# Mutating a nanobody against a DUF3368 domain-containing protein

Our target was a DUF3368 domain-containing protein from unclassified Acidobacteriota: MSIVVSDTSPIRAFHFLRQISLLQRLFGAVIIPPAVANELIHPAHPFEPLDLSVIPFVEVRAPHDQQRVAHYANSLDIGEAEAITLAAELGALLLIDEIDGRAAAAAAGIPFVGVLGVLARAKREHLIDEVRPLIDRLRTELRFRIAEKLYKEFLEANGEKV

Our starting nanobody, numbered sequentially along its chain, was: QVQLQESGGGLVQPGGSLRLSCSASGSSISGYFMGWYRQALGKQRELVANIFLNGITAYIDSVKGRFTISRDNAKNMVYLQMNSLKPEDTAVYFCNALVVRRGRVDSIEDYWGQGTQVTVSS

Computed backbone of the complex, before any changes:
């Protein structure tokens, strides 16, 4: 069970799916920086506030290297900038789906994974029976962009029919 | 697949030192993010130290300045030098290897050793 730092959208996605407990079961503790916590508690429209007391396994922890945060914040959202910096400080796996944030994590040598990778792992660990109902709800209800080719490949990789 | 085997645990007096070793086989560790975790009796497993592909290291606050993680990719080894040991360092110590493989779908692969007992007896 590896230590994990998460950006905002993976937390929001798993909360929407009513599968937030998968993060605890797979990773134990999940760490989020203050900017991510603020975005969850005080979201921009149309997202609803998330009460962090319903996810007590999530720890809020500030990165120490504020110069590095400022460097990333020149091109990334503050939540992503803090998450990448914190993951580097902790040697953590980063949960992130945004393309520019993923590119910055890659350049920094930080391991990262998105929501689909977490779902696939959860099925492999027998924590869920099927990935299809979950990915379908993400696509239709949360505007989670998944190209049709990736959708088919994801189902096939997990042994599920389209 | 990588298989991990820890060694170097044992009984030590407070203030003593131990060096833990993690021997990897089956694959080179050069592509893996390596770490040490520990689990005290009746507690959850917790991070101790990580080392990145580029050699950057990270530590939890309680071990900073006392513990040093290192890797030798040529020997397929990871080490944890533990100095100034305290009774609260008593735990089973586990080596961890992590990689996220890029493919059709990103997949998380992590591997764990069997653990080695460290006991700091006062």
């Amino acid at each position: 069970m590896s230590i994990v730092v998460s950006d905002t959208s993976p937390i929001r996605a798993f909360h929407f799916l009513r599968q937030i407990s998968l993060l605890q079961r797979l990773f134990g503790a999940v760490i989020i920086p203050p900017a991510v916590a603020n975005e969850l508690i005080h979201p921009a429209h149309p997202f609803e506030p998330l009460d962090l007391s319903v996810i007590p396994f999530v720890e809020v922890r500030a990165p120490h290297d504020q110069q590095r945060v400022a460097h990333y914040a020149n091109s990334l959202d503050i939540g992503e900038a803090e998450a990448i910096t914190l993951a580097a400080e902790l040697g953590a796996l980063l949960l992130i789906d945004e393309i520019d944030g993923r590119a910055a994590a890659a350049a920094a040598g930080i391991p990262f994974v998105g929501v689909l990778g977490v779902l696939a792992r959860a099925k492999r660990e027998h924590l869920i029976d099927e990935v299809r109902p979950l990915i379908d709800r993400l696509r239709t209800e949360l505007r989670f962009r998944i190209a049709e080719k990736l959708y088919k490949e994801f189902l096939e990789a997990n042994g599920e029919k389209v | 697949q990588v298989q991990l085997q820890e060694s170097g645990g044992g009984l030590v007096q407070p203030g003593g030192s131990l060096r833990l070793s993690c021997s990897a086989s089956g694959s080179s560790i050069s592509g893996y993010f390596m770490g040490w975790y520990r689990q005290a009796l009746g507690k959850q497993r917790e991070l101790v130290a990580n080392i990145f592909l580029n050699g950057i290291t990270a530590y939890i606050d309680s071990v900073k300045g006392r513990f040093t993680i290192s890797r030798d990719n040529a020997k397929n080894m990871v080490y944890l030098q533990m100095n100034s040991l305290k009774p609260e360092d008593t735990a089973v110590y586990f080596c961890n290897a992590l990689v996220v493989r890029r493919g059709r779908v990103d997949s998380i692969e992590d591997y764990w050793g069997q653990g080695t007992q460290v006991t700091v007896s006062s």

Every structure and binding outcome here was predicted by computation, and none was measured.

## CDR3 and the target's central loop

The first variant, N50E/V100M, was predicted to bind far worse than the start. The binder's Val100, in CDR3, had rested against target Phe112 and Val113, while its Asn50, in CDR2, only grazed target Ile3. Afterward the nanobody could not be placed reliably, so we could not assign blame to either mutation.

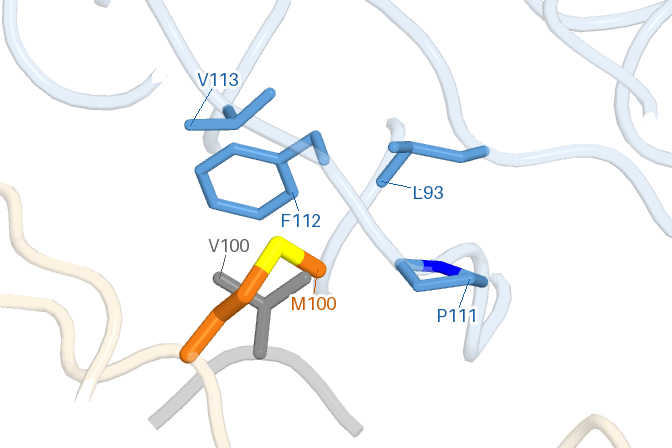
V100M is shown with the old side chain in gray, the new in orange, and target Leu93, Pro111, Phe112 and Val113 in blue. Only one of the repeated predictions is pictured each time, with dashes for its possible hydrogen bonds; the text follows the consensus of the predictions, so the two can differ.

With D106E, the computed affinity came out far ahead of the start. The binder's Asp106, in CDR3, had formed a salt bridge with target Arg102. Glutamate kept it, leaned on target Val113 and hydrogen-bonded to the backbone of Gly114, while binder Val105 picked up target Glu153. The extra methylene probably let the acid reach both the arginine and the loop. This became the incumbent.

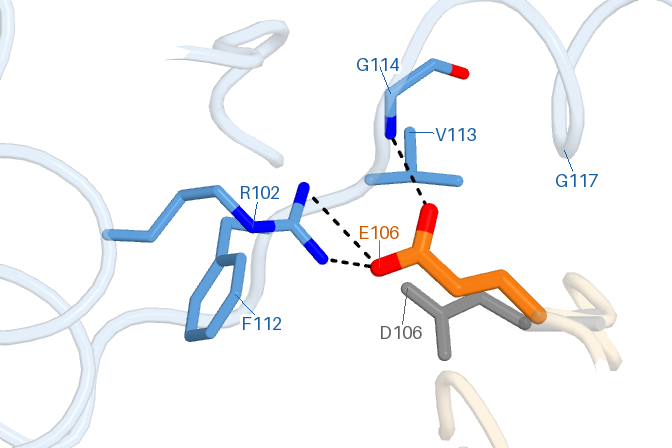
D106E is shown with target Arg102, Phe112, Val113 and Gly114.

Adding V100I/R104P enhanced the predicted affinity. In CDR3, Ile100 kept valine's contacts with target Phe112 and Val113 and also reached Leu93. Binder Pro104 lay against target Glu153, as the arginine had. Elsewhere, binder Val105 gained target Ala157, and binder Phe52 traded target Ala88 for Ile110. Fuller hydrophobic packing or a stiffer loop might have helped, but neither mutation was tested alone. Both were carried forward.

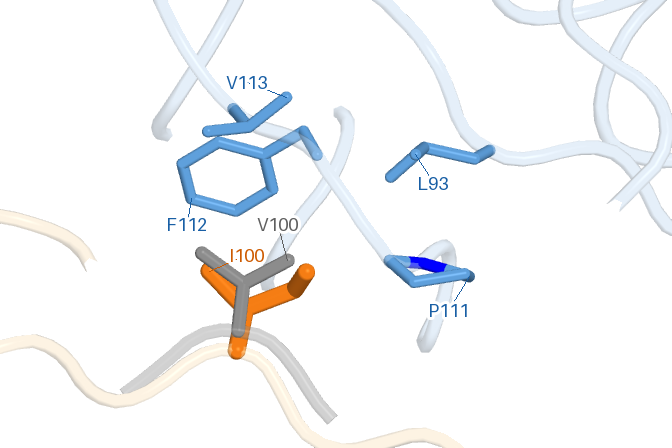
V100I appears beside target Leu93, Pro111, Phe112 and Val113.

## CDR1 and the charged contacts of CDR3

For D110A, the computed verdict was a greatly impaired binder. Asp110, late in CDR3, had formed a salt bridge with Arg121 on a target helix. Alanine, short and uncharged, hardly reached that arginine, and binder Ile100 also lost target Val113. The bridge seemed to anchor this end of the loop.

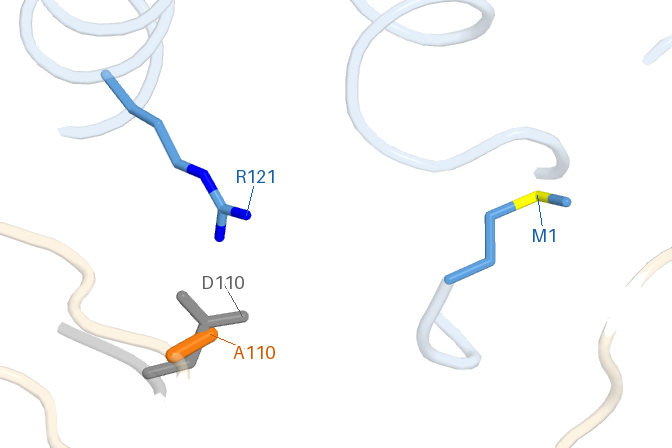
D110A is drawn with target Met1 and Arg121.

F33V/R102G was judged far worse than the incumbent in predicted binding. The binder's Phe33, in CDR1, had covered target Gly109, Ile110 and Pro111. Its Arg102, although close to the like charge of the target's own Arg102, had contacted target Phe112 and hydrogen-bonded to its backbone. With both side chains cut back, no dependable binding mode emerged, and either loss could have been responsible.

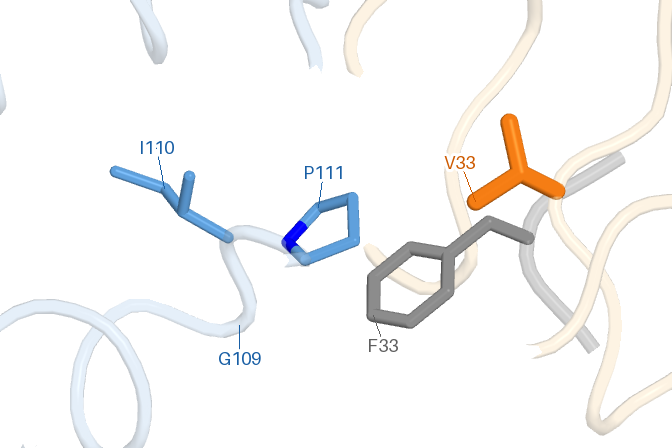
F33V is shown with target Gly109, Ile110 and Pro111.

The modelled affinity of F33I/D110Q fell far behind the incumbent's. The binder gave up both the ring facing target Pro111 and the charge paired with target Arg121, and its placement became uncertain. Given D110A, neutralizing Asp110 might have been enough, so we learned little about isoleucine at position 33.

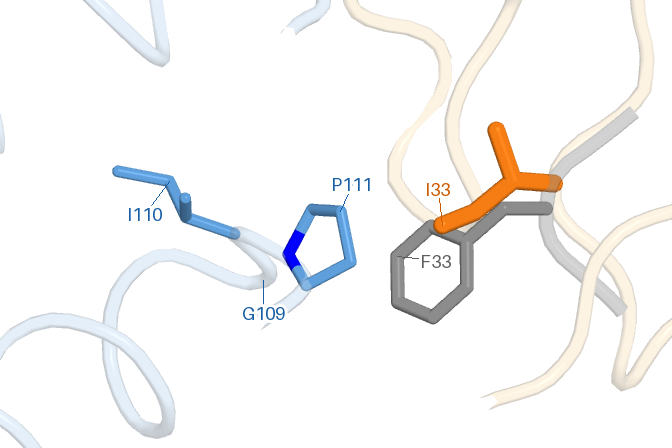
F33I appears beside target Gly109, Ile110 and Pro111.

## Along the target's Arg121 and Arg124

I108V reduced the expected affinity. The binder's Ile108, in CDR3, had nestled against target Val113 and Arg121, with backbone hydrogen bonds to Arg121 and Arg124. Valine kept those bonds and Val113 but lost the packing against Arg121. Binder Phe33 also lost target Gly109 and Ile110, and binder Ile100 lost target Phe112. A single methyl group apparently helped seat the wider interface.

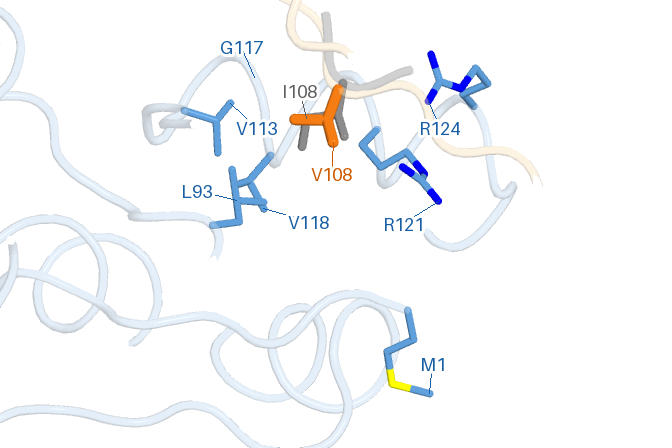
I108V is drawn among target Met1, Leu93, Val113, Val118, Arg121 and Arg124.

For F33W/I108Q, the prediction was a much poorer binder. A bulkier ring replaced the one lying on target Pro111, and a polar amide replaced the hydrocarbon against target Val113. Crowding or the cost of burying an amide were both plausible, but there was no trustworthy complex to inspect.

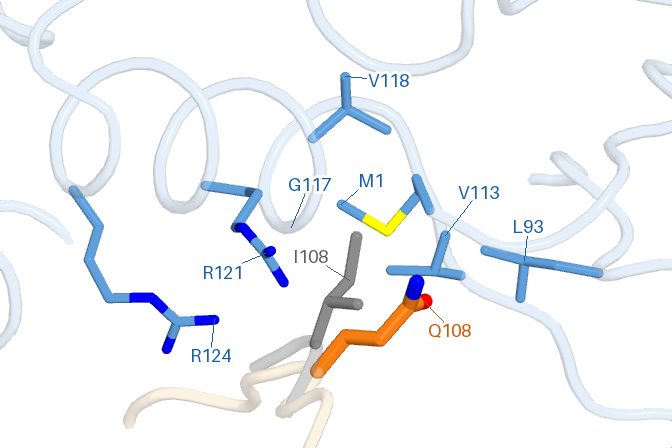
I108Q is laid onto the earlier design's pose, among target Met1, Leu93, Val113, Val118, Arg121 and Arg124.

N50G/E109R was predicted to bind far worse than the incumbent. The binder's Asn50 had by now settled against target Gly91 and hydrogen-bonded to its backbone, whereas glycine made no lasting contact. In CDR3, Glu109 had only brushed target Arg124, and arginine now pressed a like charge against it. Binder Ile108 lost its backbone bond to target Arg121, and binder Ile100 lost target Val113. Repulsion and the missing amide could each have contributed.

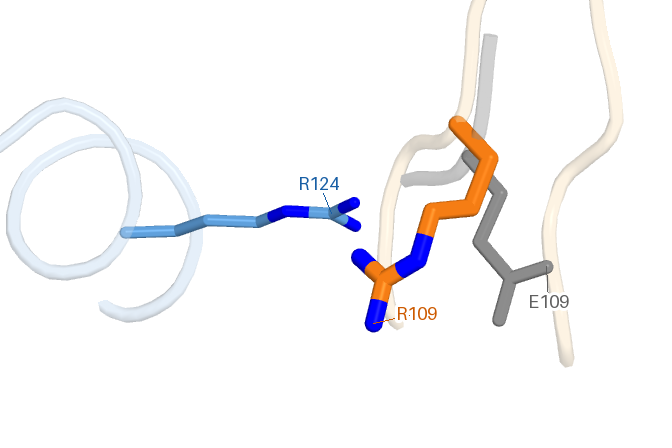
E109R is shown next to target Arg124.

With S107E, the computed affinity came out about even. The binder's Ser107, in CDR3, had merely skimmed target Arg124, and glutamate found no consistent partner. Putting an acid near an arginine evidently did not guarantee a salt bridge. The incumbent kept its serine.

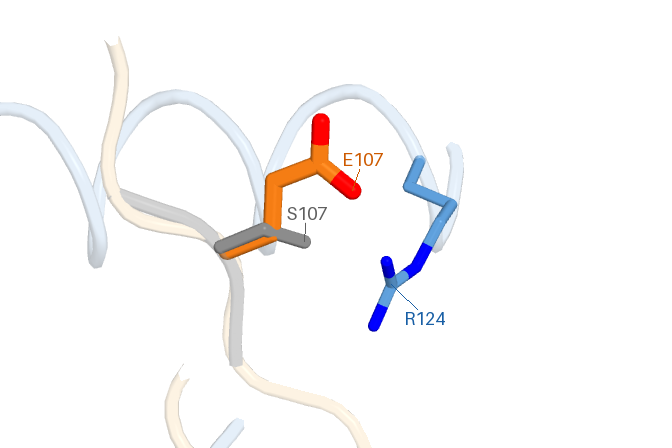
S107E is drawn with target Arg124.

## CDR2 and the target's Gly91

F52L greatly enhanced the predicted affinity. The binder's Phe52, in CDR2, had touched target Gly91, Ile110 and Pro111, and leucine kept only Gly91. But other parts of the binder engaged: Leu47 met target Leu90, Asn50 hydrogen-bonded to that residue's backbone, and Asn96 bonded to target Ser2. Meanwhile, binder Phe33 lost target Gly109, and binder Ile108 lost its packing against target Arg121. The smaller side chain may have let the neighboring surface settle closer. F52L joined the incumbent.

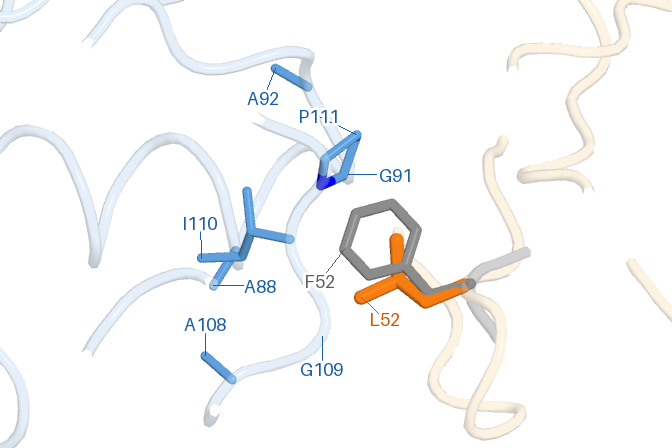
F52L appears among target Ala88, Gly91, Ala92, Ile110 and Pro111.

## The length of CDR3

For E109G, the modelled verdict was a severely impaired binder. The binder's Glu109 had made only glancing contact with target Arg121 and Arg124, and glycine still grazed Arg124. Yet the nanobody shifted: its Phe33 left target Ile110 for Ile3, Ala92 and Leu93, and its framework Tyr37 lost target Ser2 and Ile3. The local contacts did not explain this, though glycine's flexibility or the lost negative charge might have.

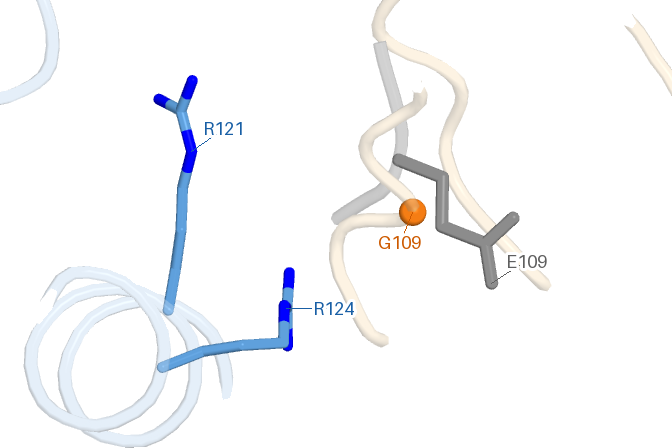
E109G is shown with target Arg121 and Arg124.

E106T was judged far worse than the incumbent in computed binding. The binder's threonine touched target Phe112 but gave up glutamate's bridge to Arg102, its contact with Val113 and its bond to Gly114. The nanobody again shifted, with similar changes at its Phe33 and Tyr37. Together with D106E, this suggested that both charge and reach mattered here.

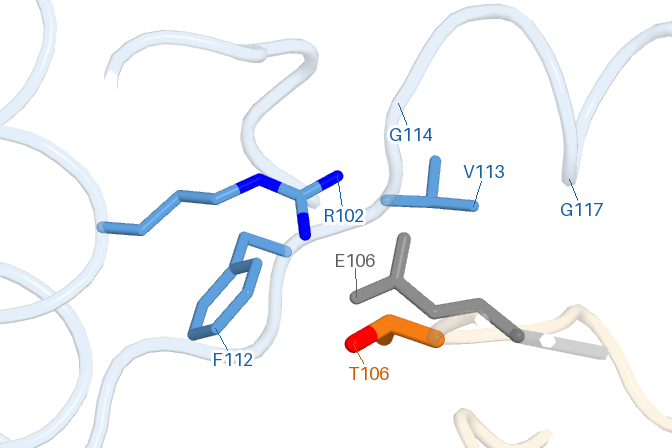
E106T is drawn with target Arg102, Phe112, Val113 and Gly114.

The predicted affinity of I100F came out far behind. The binder's Ile100 had fitted against target Leu93, Phe112 and Val113, and with phenylalanine no convincing arrangement was found. The patch was hydrophobic, but a rigid ring was probably too large or the wrong shape for it.

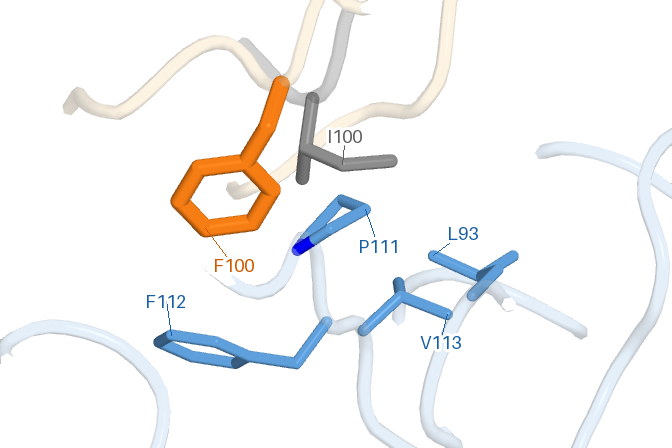
I100F appears beside target Leu93, Pro111, Phe112 and Val113.

N96I sharply reduced the expected affinity. The binder's Asn96, at the base of CDR3, had hydrogen-bonded to target Ser2. Isoleucine's side chain could not do so, and it held no stable contact. Binder Tyr37 gained backbone bonds to target Met1 and Ser2, but binder Leu47 and Asn50 let go of target Leu90, and binder Ser107 lost a hydrogen bond to target Arg124. The amide may have kept the target's N-terminus in register.

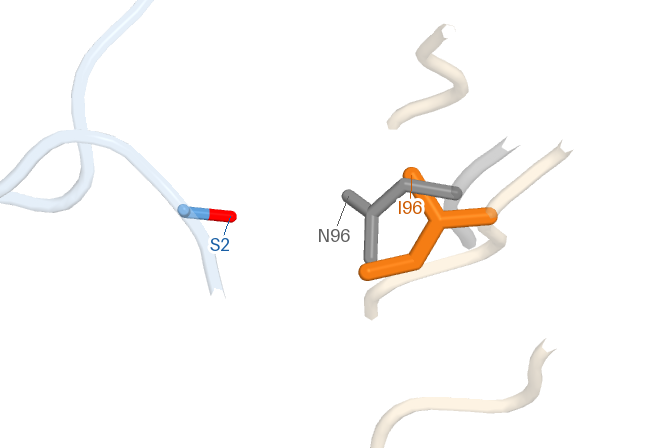
N96I is shown next to target Ser2.

For L98H, the prediction was a far weaker binder. Leu98, in CDR3, had sat against target Pro111, whereas histidine left it and scarcely reached target Ser2. Binder Phe33 lost target Ile110, and binder Tyr37 lost its contacts with target Ser2 and Ile3. A polar ring seemed a poor match for proline's nonpolar face.

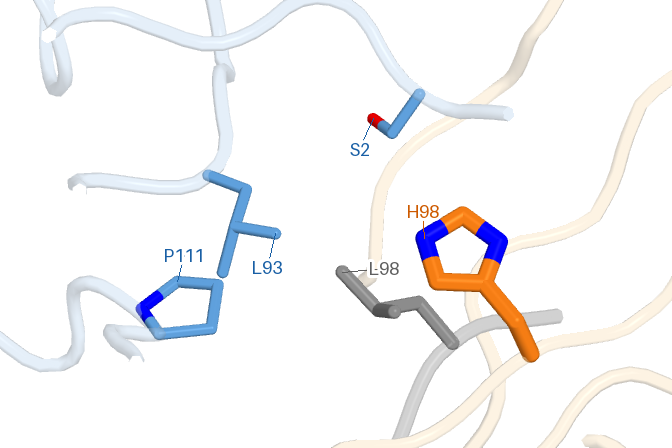
L98H is drawn with target Ser2, Leu93 and Pro111.

## The CDR1 and CDR2 surface

F33Y was predicted to bind worse than the incumbent. The binder's tyrosine retained phenylalanine's contacts with target Ile110 and Pro111 and added Gly109, so the contacts did not account for the loss. Perhaps the hydroxyl shed water without finding a new partner.

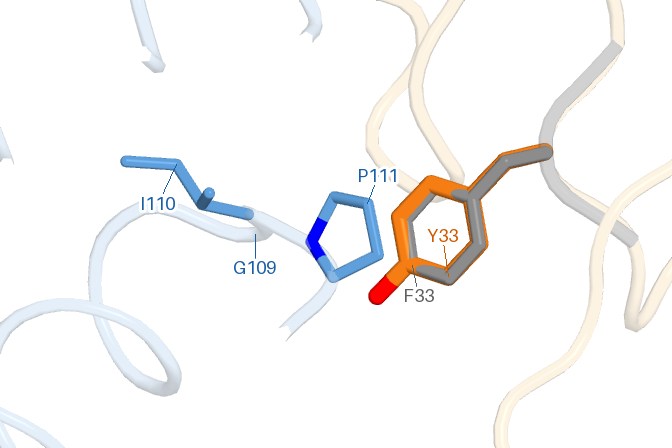
F33Y appears beside target Gly109, Ile110 and Pro111.

With N50A, the modelled affinity came out behind the incumbent's. The binder's alanine still touched target Gly91 but could not make asparagine's hydrogen bonds to the backbone of Leu90 and Gly91. Binder Leu47 also lost target Leu90. A new bond from binder Asn54 to the backbone of target Ala108 apparently did not compensate.

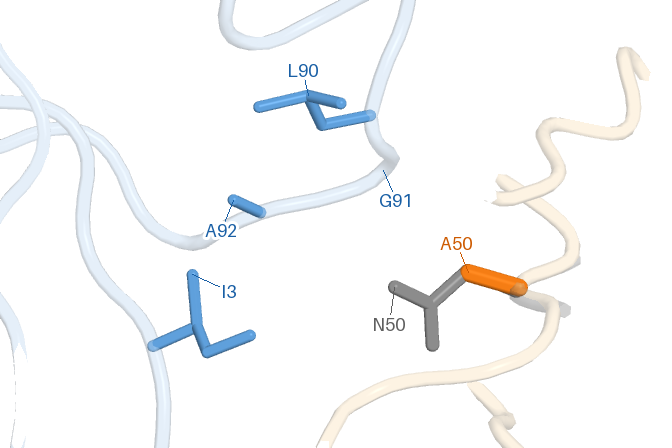
N50A is shown with target Ile3, Leu90, Gly91 and Ala92.

## The whole interface

The best design carried F52L/V100I/R104P/D106E. It was predicted to bind far better than the start, with a confidently modelled interface, and its sequence was: QVQLQESGGGLVQPGGSLRLSCSASGSSISGYFMGWYRQALGKQRELVANILLNGITAYIDSVKGRFTISRDNAKNMVYLQMNSLKPEDTAVYFCNALVIRRGPVESIEDYWGQGTQVTVSS

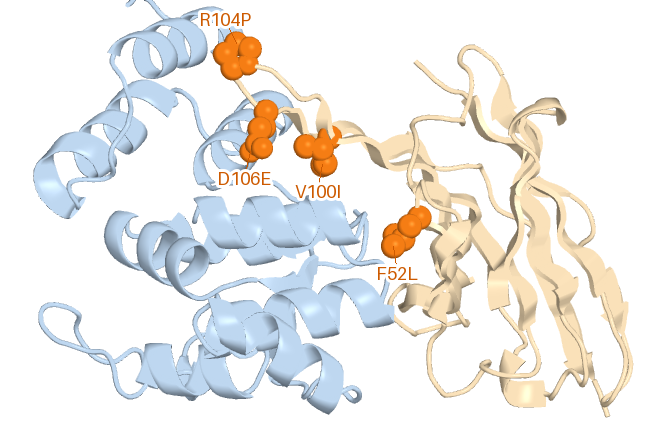
The final complex is shown with the target in pale blue, the binder in pale orange, and the side chains that differ from the start as orange spheres.

So what did this target want from a binder? In CDR3, the predictions favored a long acid at 106 for target Arg102 and the Gly114 backbone, and aspartate at 110 for target Arg121. They also favored aliphatic side chains: binder Leu98 against target Pro111, and binder Ile100 and Ile108 against target Leu93 and Val113. Binder Pro104 and Val105 met the target helix around Glu153, although the contributions of Pro104 and Ile100 were never separated.

Elsewhere on the binder, the predictions favored phenylalanine at 33, leucine over phenylalanine at 52, and asparagines at 50 and 96 for hydrogen bonds to the target's backbone and its Ser2. They argued against removing the binder's acids, even the lightly engaged Glu109, and against a shorter side chain at 108, a bulky ring at 100 or added polarity at 33 and 98.